The target was a bacterial DUF3277 family protein: MGQVKTYNAKEVTIACGSHLVTGLADDSFVSMESGGDGITYKYGCDGEIARAVSPNNTLLIKVTLLQTSDSNSFFQKQHNIDMSPGGDGTFPIMVKDMRGGLLAQADQAWVTKPATRVRGKESNNNEWEIQTGEATMEE

The starting binder was: SRRRRRQRIIAKAIIAFMQGDEDKAREIFRELGIPEEEFDELLRELEAEVARREARGDSDDEIKQGIHEIIASFFEEFFERLERN

In silico complex, binder last:
Amino acid sequence: MGQVKTYNAKEVTIACGSHLVTGLADDSFVSMESGGDGITYKYGCDGEIARAVSPNNTLLIKVTLLQTSDSNSFFQKQHNIDMSPGGDGTFPIMVKDMRGGLLAQADQAWVTKPATRVRGKESNNNEWEIQTGEATMEE
Amino acid sequence: SRRRRRQRIIAKAIIAFMQGDEDKAREIFRELGIPEEEFDELLRELEAEVARREARGDSDDEIKQGIHEIIASFFEEFFERLERN
Repeated sequence: MGQVKTYNAKEVTIACGSHLVTGLADDSFVSMESGGDGITYKYGCDGEIARAVSPNNTLLIKVTLLQTSDSNSFFQKQHNIDMSPGGDGTFPIMVKDMRGGLLAQADQAWVTKPATRVRGKESNNNEWEIQTGEATMEE
Repeated sequence: SRRRRRQRIIAKAIIAFMQGDEDKAREIFRELGIPEEEFDELLRELEAEVARREARGDSDDEIKQGIHEIIASFFEEFFERLERN
């Protein structure tokens, strides 16, 4: 077994489908909030205990980008498609936070609103709010 | 849909390569039916690209972009081949 490594990202990597998010702000913060309990217990008919996953297992993800990031165009485009009649601007999302070892992923995510302009220490930034459908989180 | 599934696969591959998780990346490629030799060639290309960028002092973002460009090009070509067959 050979040890073969391409690269080990140091902070946070966010992939939105085939799009790699770049130009995270210098104090780039990704925040993720859970939408509910996620787990409900139910007992089985043969005395077996079964768990059921709650449909509220969603995430609200906020990503702060430098205004010069190409990813601003990606998020704006997806939102515009979503606002179009019959449009589907949703995308799968994966967030790997190397600082905490967290991996979050969802098959469907969408931009909820246009970016909020945010002033940083040395740059102007855009904050994007991304809502997911059913998501998983692992450490 | 077919597009959504492909996007998900590409996202998983991007993350695996960025983590340096060869085992996970190889698993993804096996599930797609990509020959081991084709995966090994891609991995060598990625390693060479990272080495070149590190030698010239590229930032983390620049290295990630280089890795991403190679991966995206590979999958674009791969899925185009599937569409022709």

Every structure here was modelled, and whether a swap helped, hurt or left binding alone was computed rather than measured.

The first step was R4→H + M18→L + Q65→N. The binder's R4, in helix 1, had a salt bridge to target D88 and touched T90 and P92. Its M18 met target A9, T13 and L20, while its Q65, in helix 4, only grazed the surface. Computed binding went down, so the starting design remained the current lead. H4 found new backbone hydrogen bonds, but L18 hardly reached the target, a loss that may have outweighed them.

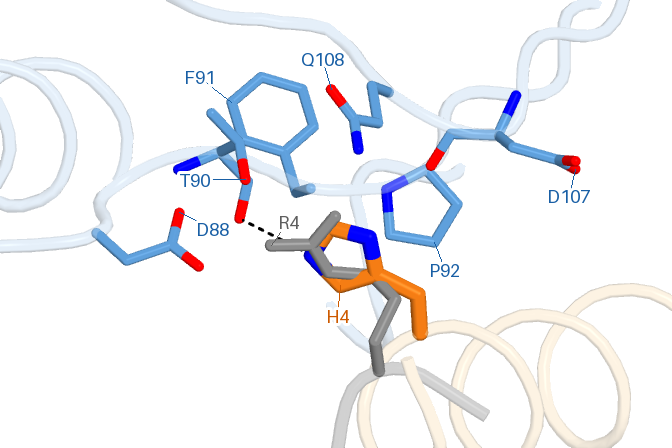
R4→H, with the old side chain gray, the new one orange, and target residues including D88, T90 and P92 blue. The close-ups each come from a single predicted structure, whose polar contacts are dashed; the text follows the consensus of the predictions, so the two can differ.

Next came R4→L alone, replacing that same partner of target D88. It outperformed the start in silico and became the current lead. L4 rested against target F91 and Q108, and the binder's R3 gained a hydrogen bond to the backbone of target T90. Leucine probably suited the aromatic F91 well enough to offset lost contacts with target V4, Y7 and A9.

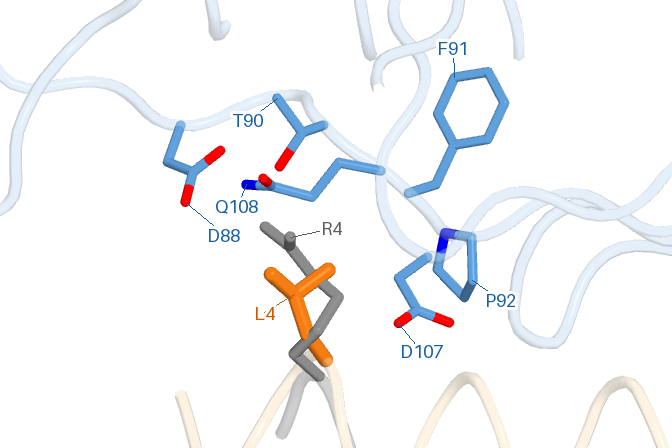
R4→L beside target D88, T90, F91 and Q108.

Step three combined L4→D + Q65→F + H68→F. Binder L4 lay on target F91, Q65 brushed target T22, and H68 held target S18 and L20. The predicted effect was strongly negative, and no reliable complex emerged. A charge beside F91 could have been costly, as could the bulky rings in helix 4.

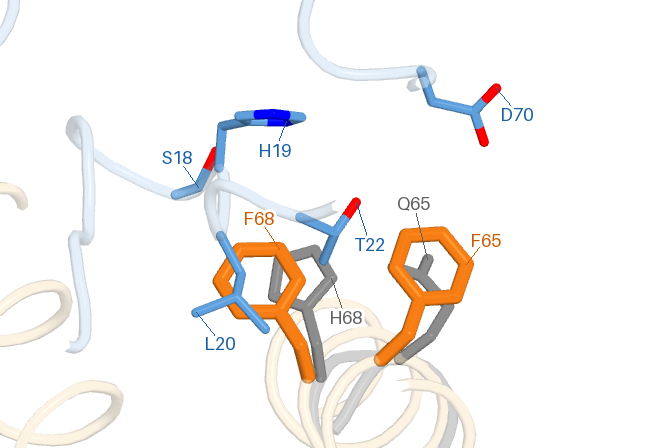
H68→F + Q65→F, laid onto the earlier pose, near target S18, L20 and T22.

Then I15→Q replaced a helix 1 side chain nestled among target T13, A15, M94 and K96. Computed binding fell sharply, and the binder could not be placed with confidence. This largely nonpolar patch presumably offered little to repay the burial of an amide.

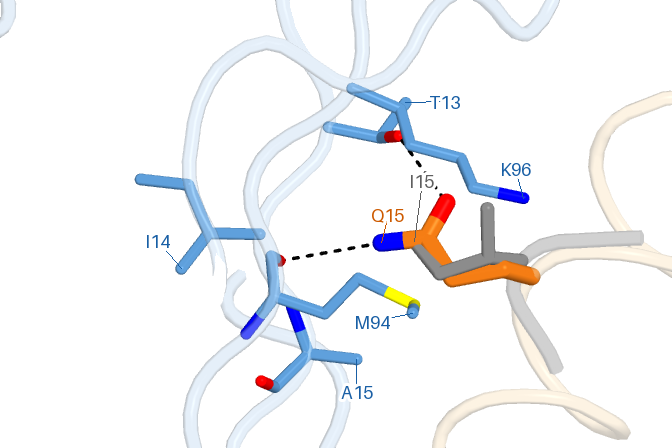
I15→Q among target T13, A15, M94 and K96.

What about H68→E, where histidine bonded to the backbone of target S18 and leaned on L20? Predicted binding held steady, and the swap was not kept. Glutamate bonded to the backbone of target L20 and touched S18 and H19, apparently an even trade.

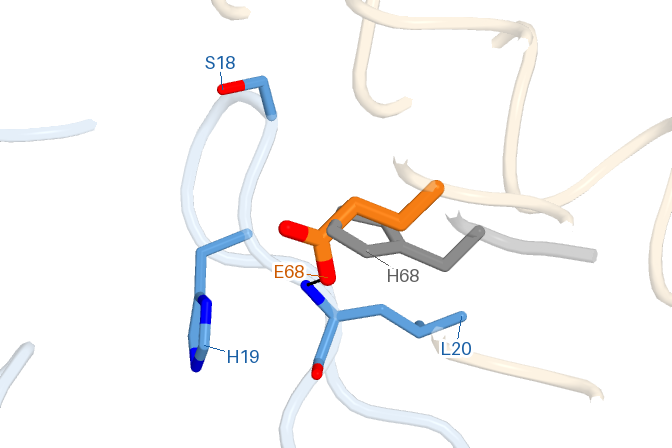
H68→E beside target S18, H19 and L20.

Step six was R3→F + R8→G + K12→Y + D61→H. The arginines formed salt bridges with target D88 and D107, respectively, K12 touched target M94, and D61 bonded to the backbone of target G23. The variant underperformed badly in silico, with no dependable binding position. Lost salt bridges and a helix-loosening glycine were both plausible causes.

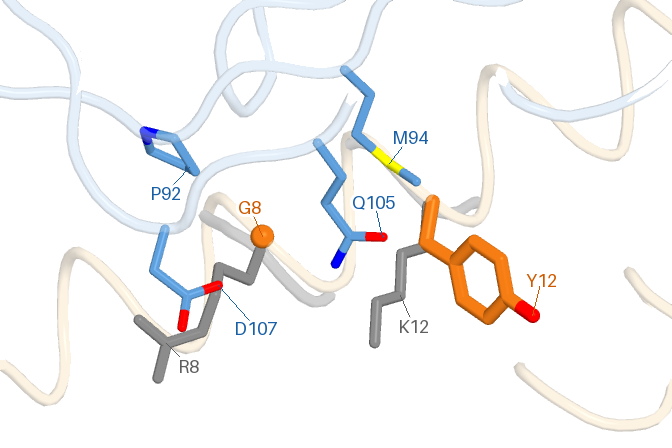
R8→G + K12→Y near target P92, M94 and D107.

In A11→M + I14→N + H68→E, the old alanine touched only target G17, the isoleucine S18, and the histidine S18 and L20. The combination was predicted to boost binding and became the current lead. M11 spread across target A15, G17, P92, I93 and M94, while N14 and E68 bonded to the target backbone at S18 and L20. Since E68 alone had been neutral, the gain probably involved helix 1, though neither swap there was isolated.

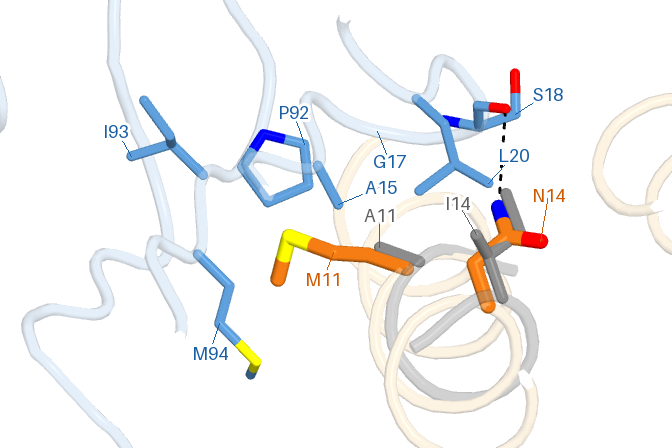
A11→M + I14→N against target G17, S18, L20, P92 and M94.

Step eight brought I10→V + M18→L + D60→R. Binder I10 touched target S18, M18 lay on target Y7 and L20, and D60 bonded to that same Y7. Computed binding stayed about level, and the current lead stood. V10 kept target S18 and L18 kept target L20, while R60 merely skimmed target M98. The Y7 contacts therefore seemed dispensable.

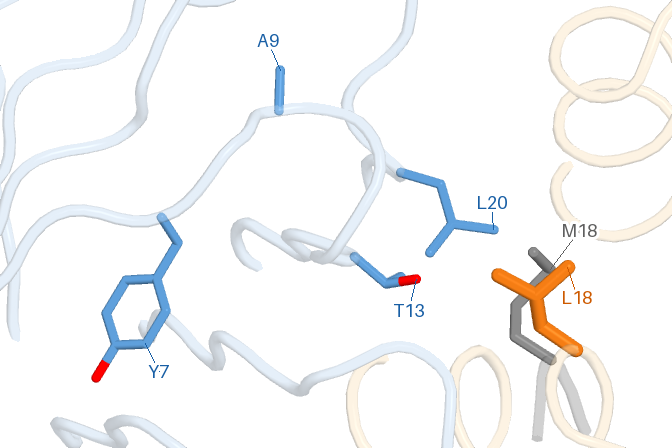
M18→L near target Y7, T13 and L20.

Then came L4→A + R8→Q + I15→P + D60→E, at residues whose target partners included F91, D107, M94 and Y7, respectively. This was predicted to diminish binding greatly, and it yielded no trustworthy arrangement. Proline likely distorted helix 1, although the other swaps may have shared the blame.

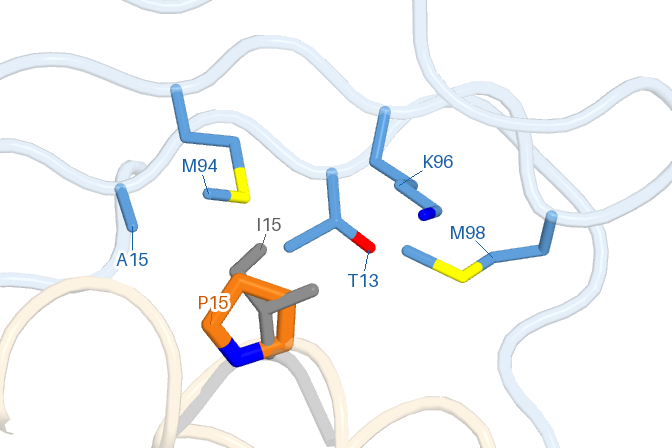
I15→P, laid onto the earlier pose, by target T13, M94 and K96.

L42→A shortened a helix 3 residue with no lasting target contact. The predicted effect was neutral, and leucine stayed. Alanine also sat away from the interface, and new contacts elsewhere, with target G100 and H19, brought no evident benefit.

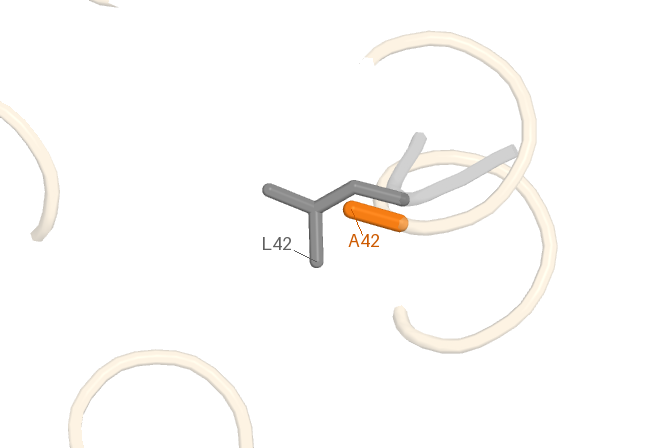
L42→A, with no target residue close enough to draw.

F74→N changed a helix 4 residue that likewise lay off the interface. Computed binding was essentially unchanged, and the swap was dropped. Asparagine did not engage the target either, which probably explained the indifference.

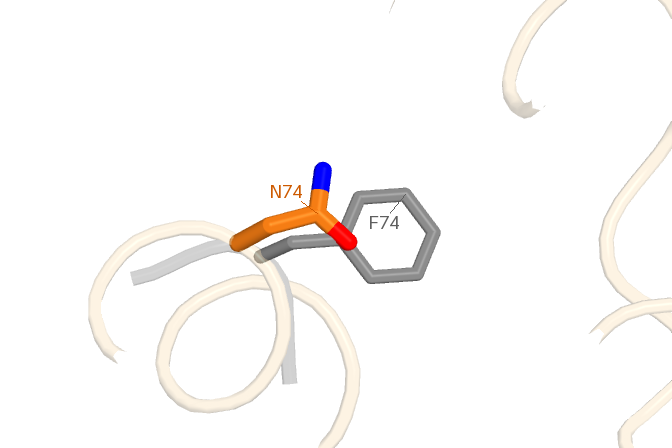
F74→N, with no target residue in range.

Step twelve was Q7→H + R8→T + K12→Q + E47→I. Binder Q7 and R8 both rested on target P92, R8 also paired with target D107, and the other two made only glancing contact. Computed binding dropped steeply. H7 and T8 still reached P92, but the salt bridge was gone, making it the likeliest suspect among several changes.

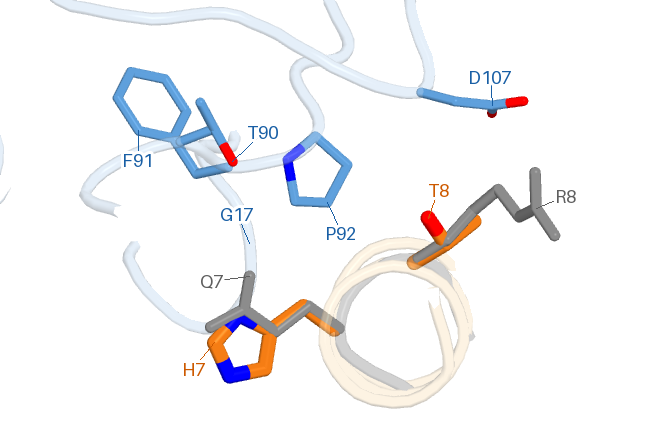
Q7→H + R8→T beside target P92 and D107.

Q7→M then changed only the glutamine lying on target P92. It underperformed the current lead in silico. Methionine kept that contact and added target G17 and F91, so the contacts did not explain the decline.

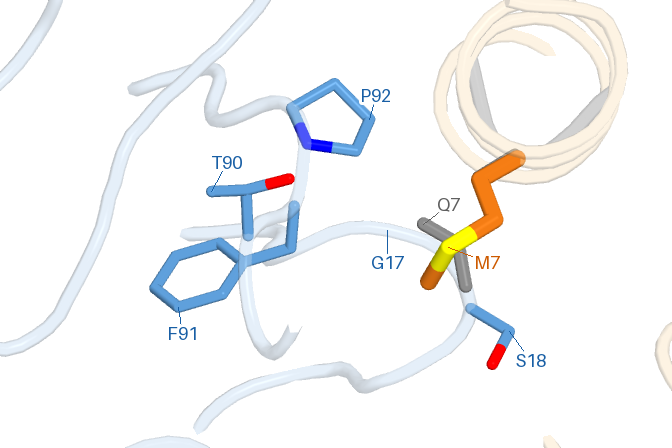
Q7→M near target G17, F91 and P92.

E37→S removed a helix 3 charge that had no steady partner on the target. Predicted binding was about the same, and the current lead was retained. Serine, too, apparently lay too far away to matter.

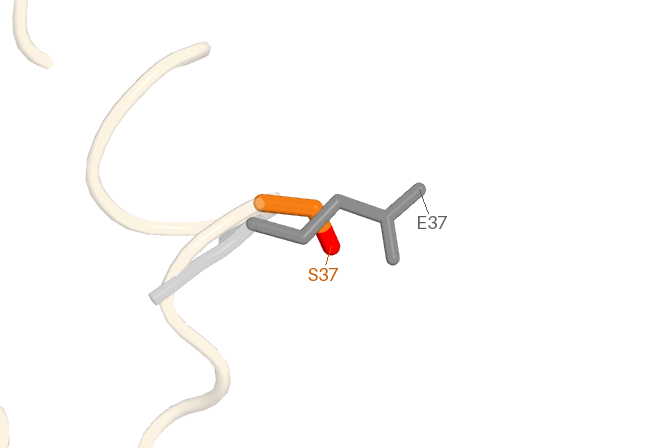
E37→S, with no target residue near enough to show.

Step fifteen joined I15→M + D60→R + K64→A + E69→R. Binder I15 occupied the patch around target M94, D60 bonded to target Y7, K64 met target L20, V21 and T22, and E69 had no stable partner. Computed binding went up, and all four swaps entered the current lead. M15 exchanged target A15 for I14 while keeping T13, M94 and K96. R60 bonded to target T13 and lay against M98, A64 kept target L20, and R69 stayed free. Binder Q19 and E68 also gained hydrogen bonds to target G100 and H19. The fit may have improved across both helices, but no single swap could claim the credit.

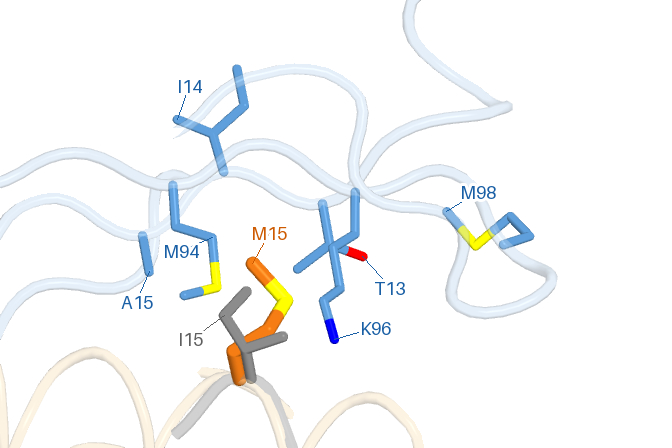
I15→M among target T13, I14, M94 and K96.

Q19→I + R60→K + E68→R replaced residues that hydrogen-bonded to the target: Q19 to D97 and G100, R60 to T13, and E68 to H19 and L20. The predicted effect was negative. I19 and K60 scarcely reached the surface, and R68 only leaned on target H19, suggesting that the lost bonds had mattered.

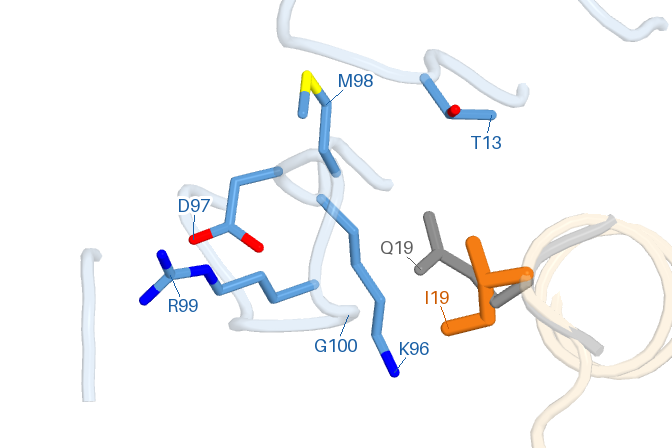
Q19→I beside target K96, D97 and G100.

Next was M15→V + A64→K + E68→Q, where methionine spanned target T13, I14, M94 and K96, alanine touched L20, and glutamate held H19 and L20. The set was predicted to diminish binding. The shorter V15 lost target T13 and I14, Q68 lost the bond to target H19, and binder R60 let go of its partners. K64 regained target V21 and T22, evidently too little to compensate.

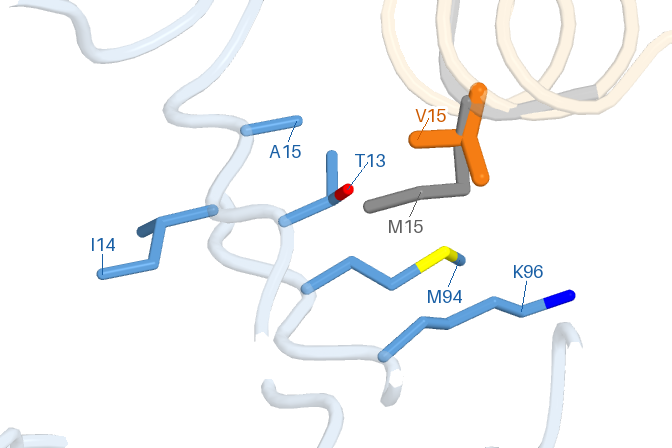
M15→V against target T13, I14, M94 and K96.

Step eighteen was N14→T + M15→E + M18→H + R60→I. Binder N14 bonded to target S18, and the other three all touched target T13. The variant underperformed severely in silico. The binder settled into a different position, with E15 paired to target K96, H18 on target M98, T14 hardly engaged and I60 free. A charge in the nonpolar patch may have encouraged the shift.

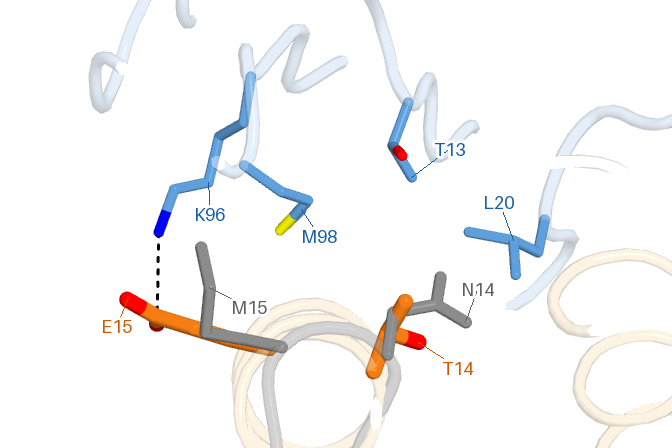
M15→E + N14→T, with the old binder laid onto the new pose, near target T13, L20, K96 and M98.

Then came M11→R + Q19→M + R60→E + E68→D. Binder M11 covered the patch around target P92 and M94, while the others bonded to target residues including G100, T13 and H19. Computed binding plunged, leaving no credible complex. Arginine on a nonpolar surface and disrupted hydrogen bonds were both possible reasons.

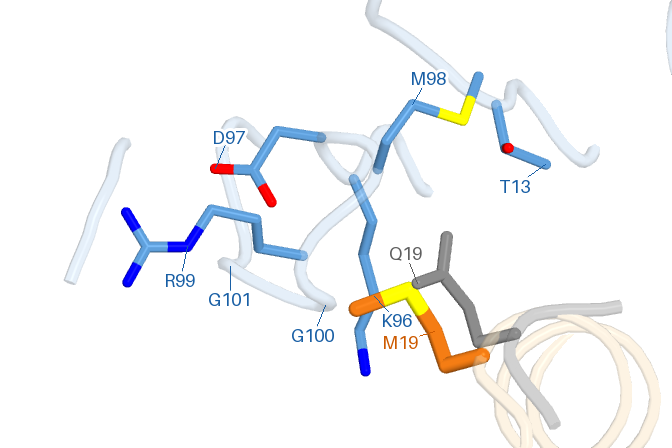
Q19→M, laid onto the earlier pose, near target K96, D97 and G100.

The best design was thus the one from step fifteen, carrying R4→L + A11→M + I14→N + I15→M + D60→R + K64→A + H68→E + E69→R. It far outperformed the start in silico, and its interface was confidently modelled.

Its sequence was: SRRLRRQRIIMKANMAFMQGDEDKAREIFRELGIPEEEFDELLRELEAEVARREARGDSRDEIAQGIERIIASFFEEFFERLERN

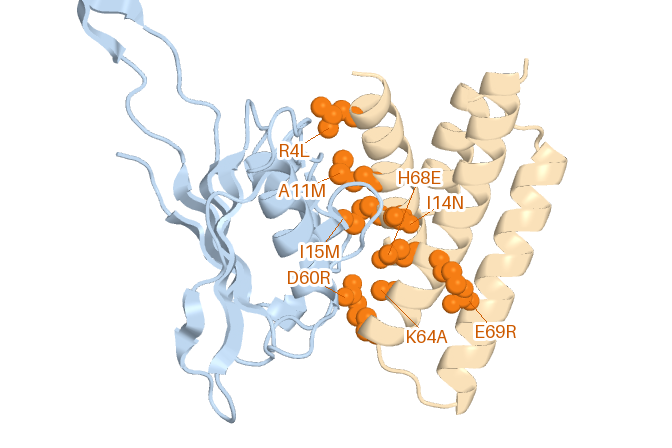
The whole final complex, with the target pale blue, the binder pale orange, and side chains that differ from the start as orange spheres.

So what did this target want? The predictions favored a nonpolar stripe along binder helix 1: leucine at 4 against target F91, and methionines at 11 and 15 over the strands around target A15 and M94. Polar side chains framed it, with binder R3 and R8 pairing with target D88 and D107, and binder N14 and Q19 bonding to the backbone of target loops. On helix 4, they favored arginine at 60 toward target T13 and M98, alanine at 64 on target L20, and glutamate at 68 by target H19. Among the gains, only L4 was isolated, so the rest were supported as combinations.

The predictions disfavored polar residues or proline at binder position 15, methionine at 7, and combinations that removed R8, put a charge at 11 or stripped the hydrogen bonds from 19, 60 and 68. Swaps away from the interface, at 37, 42 and 74, made little computed difference.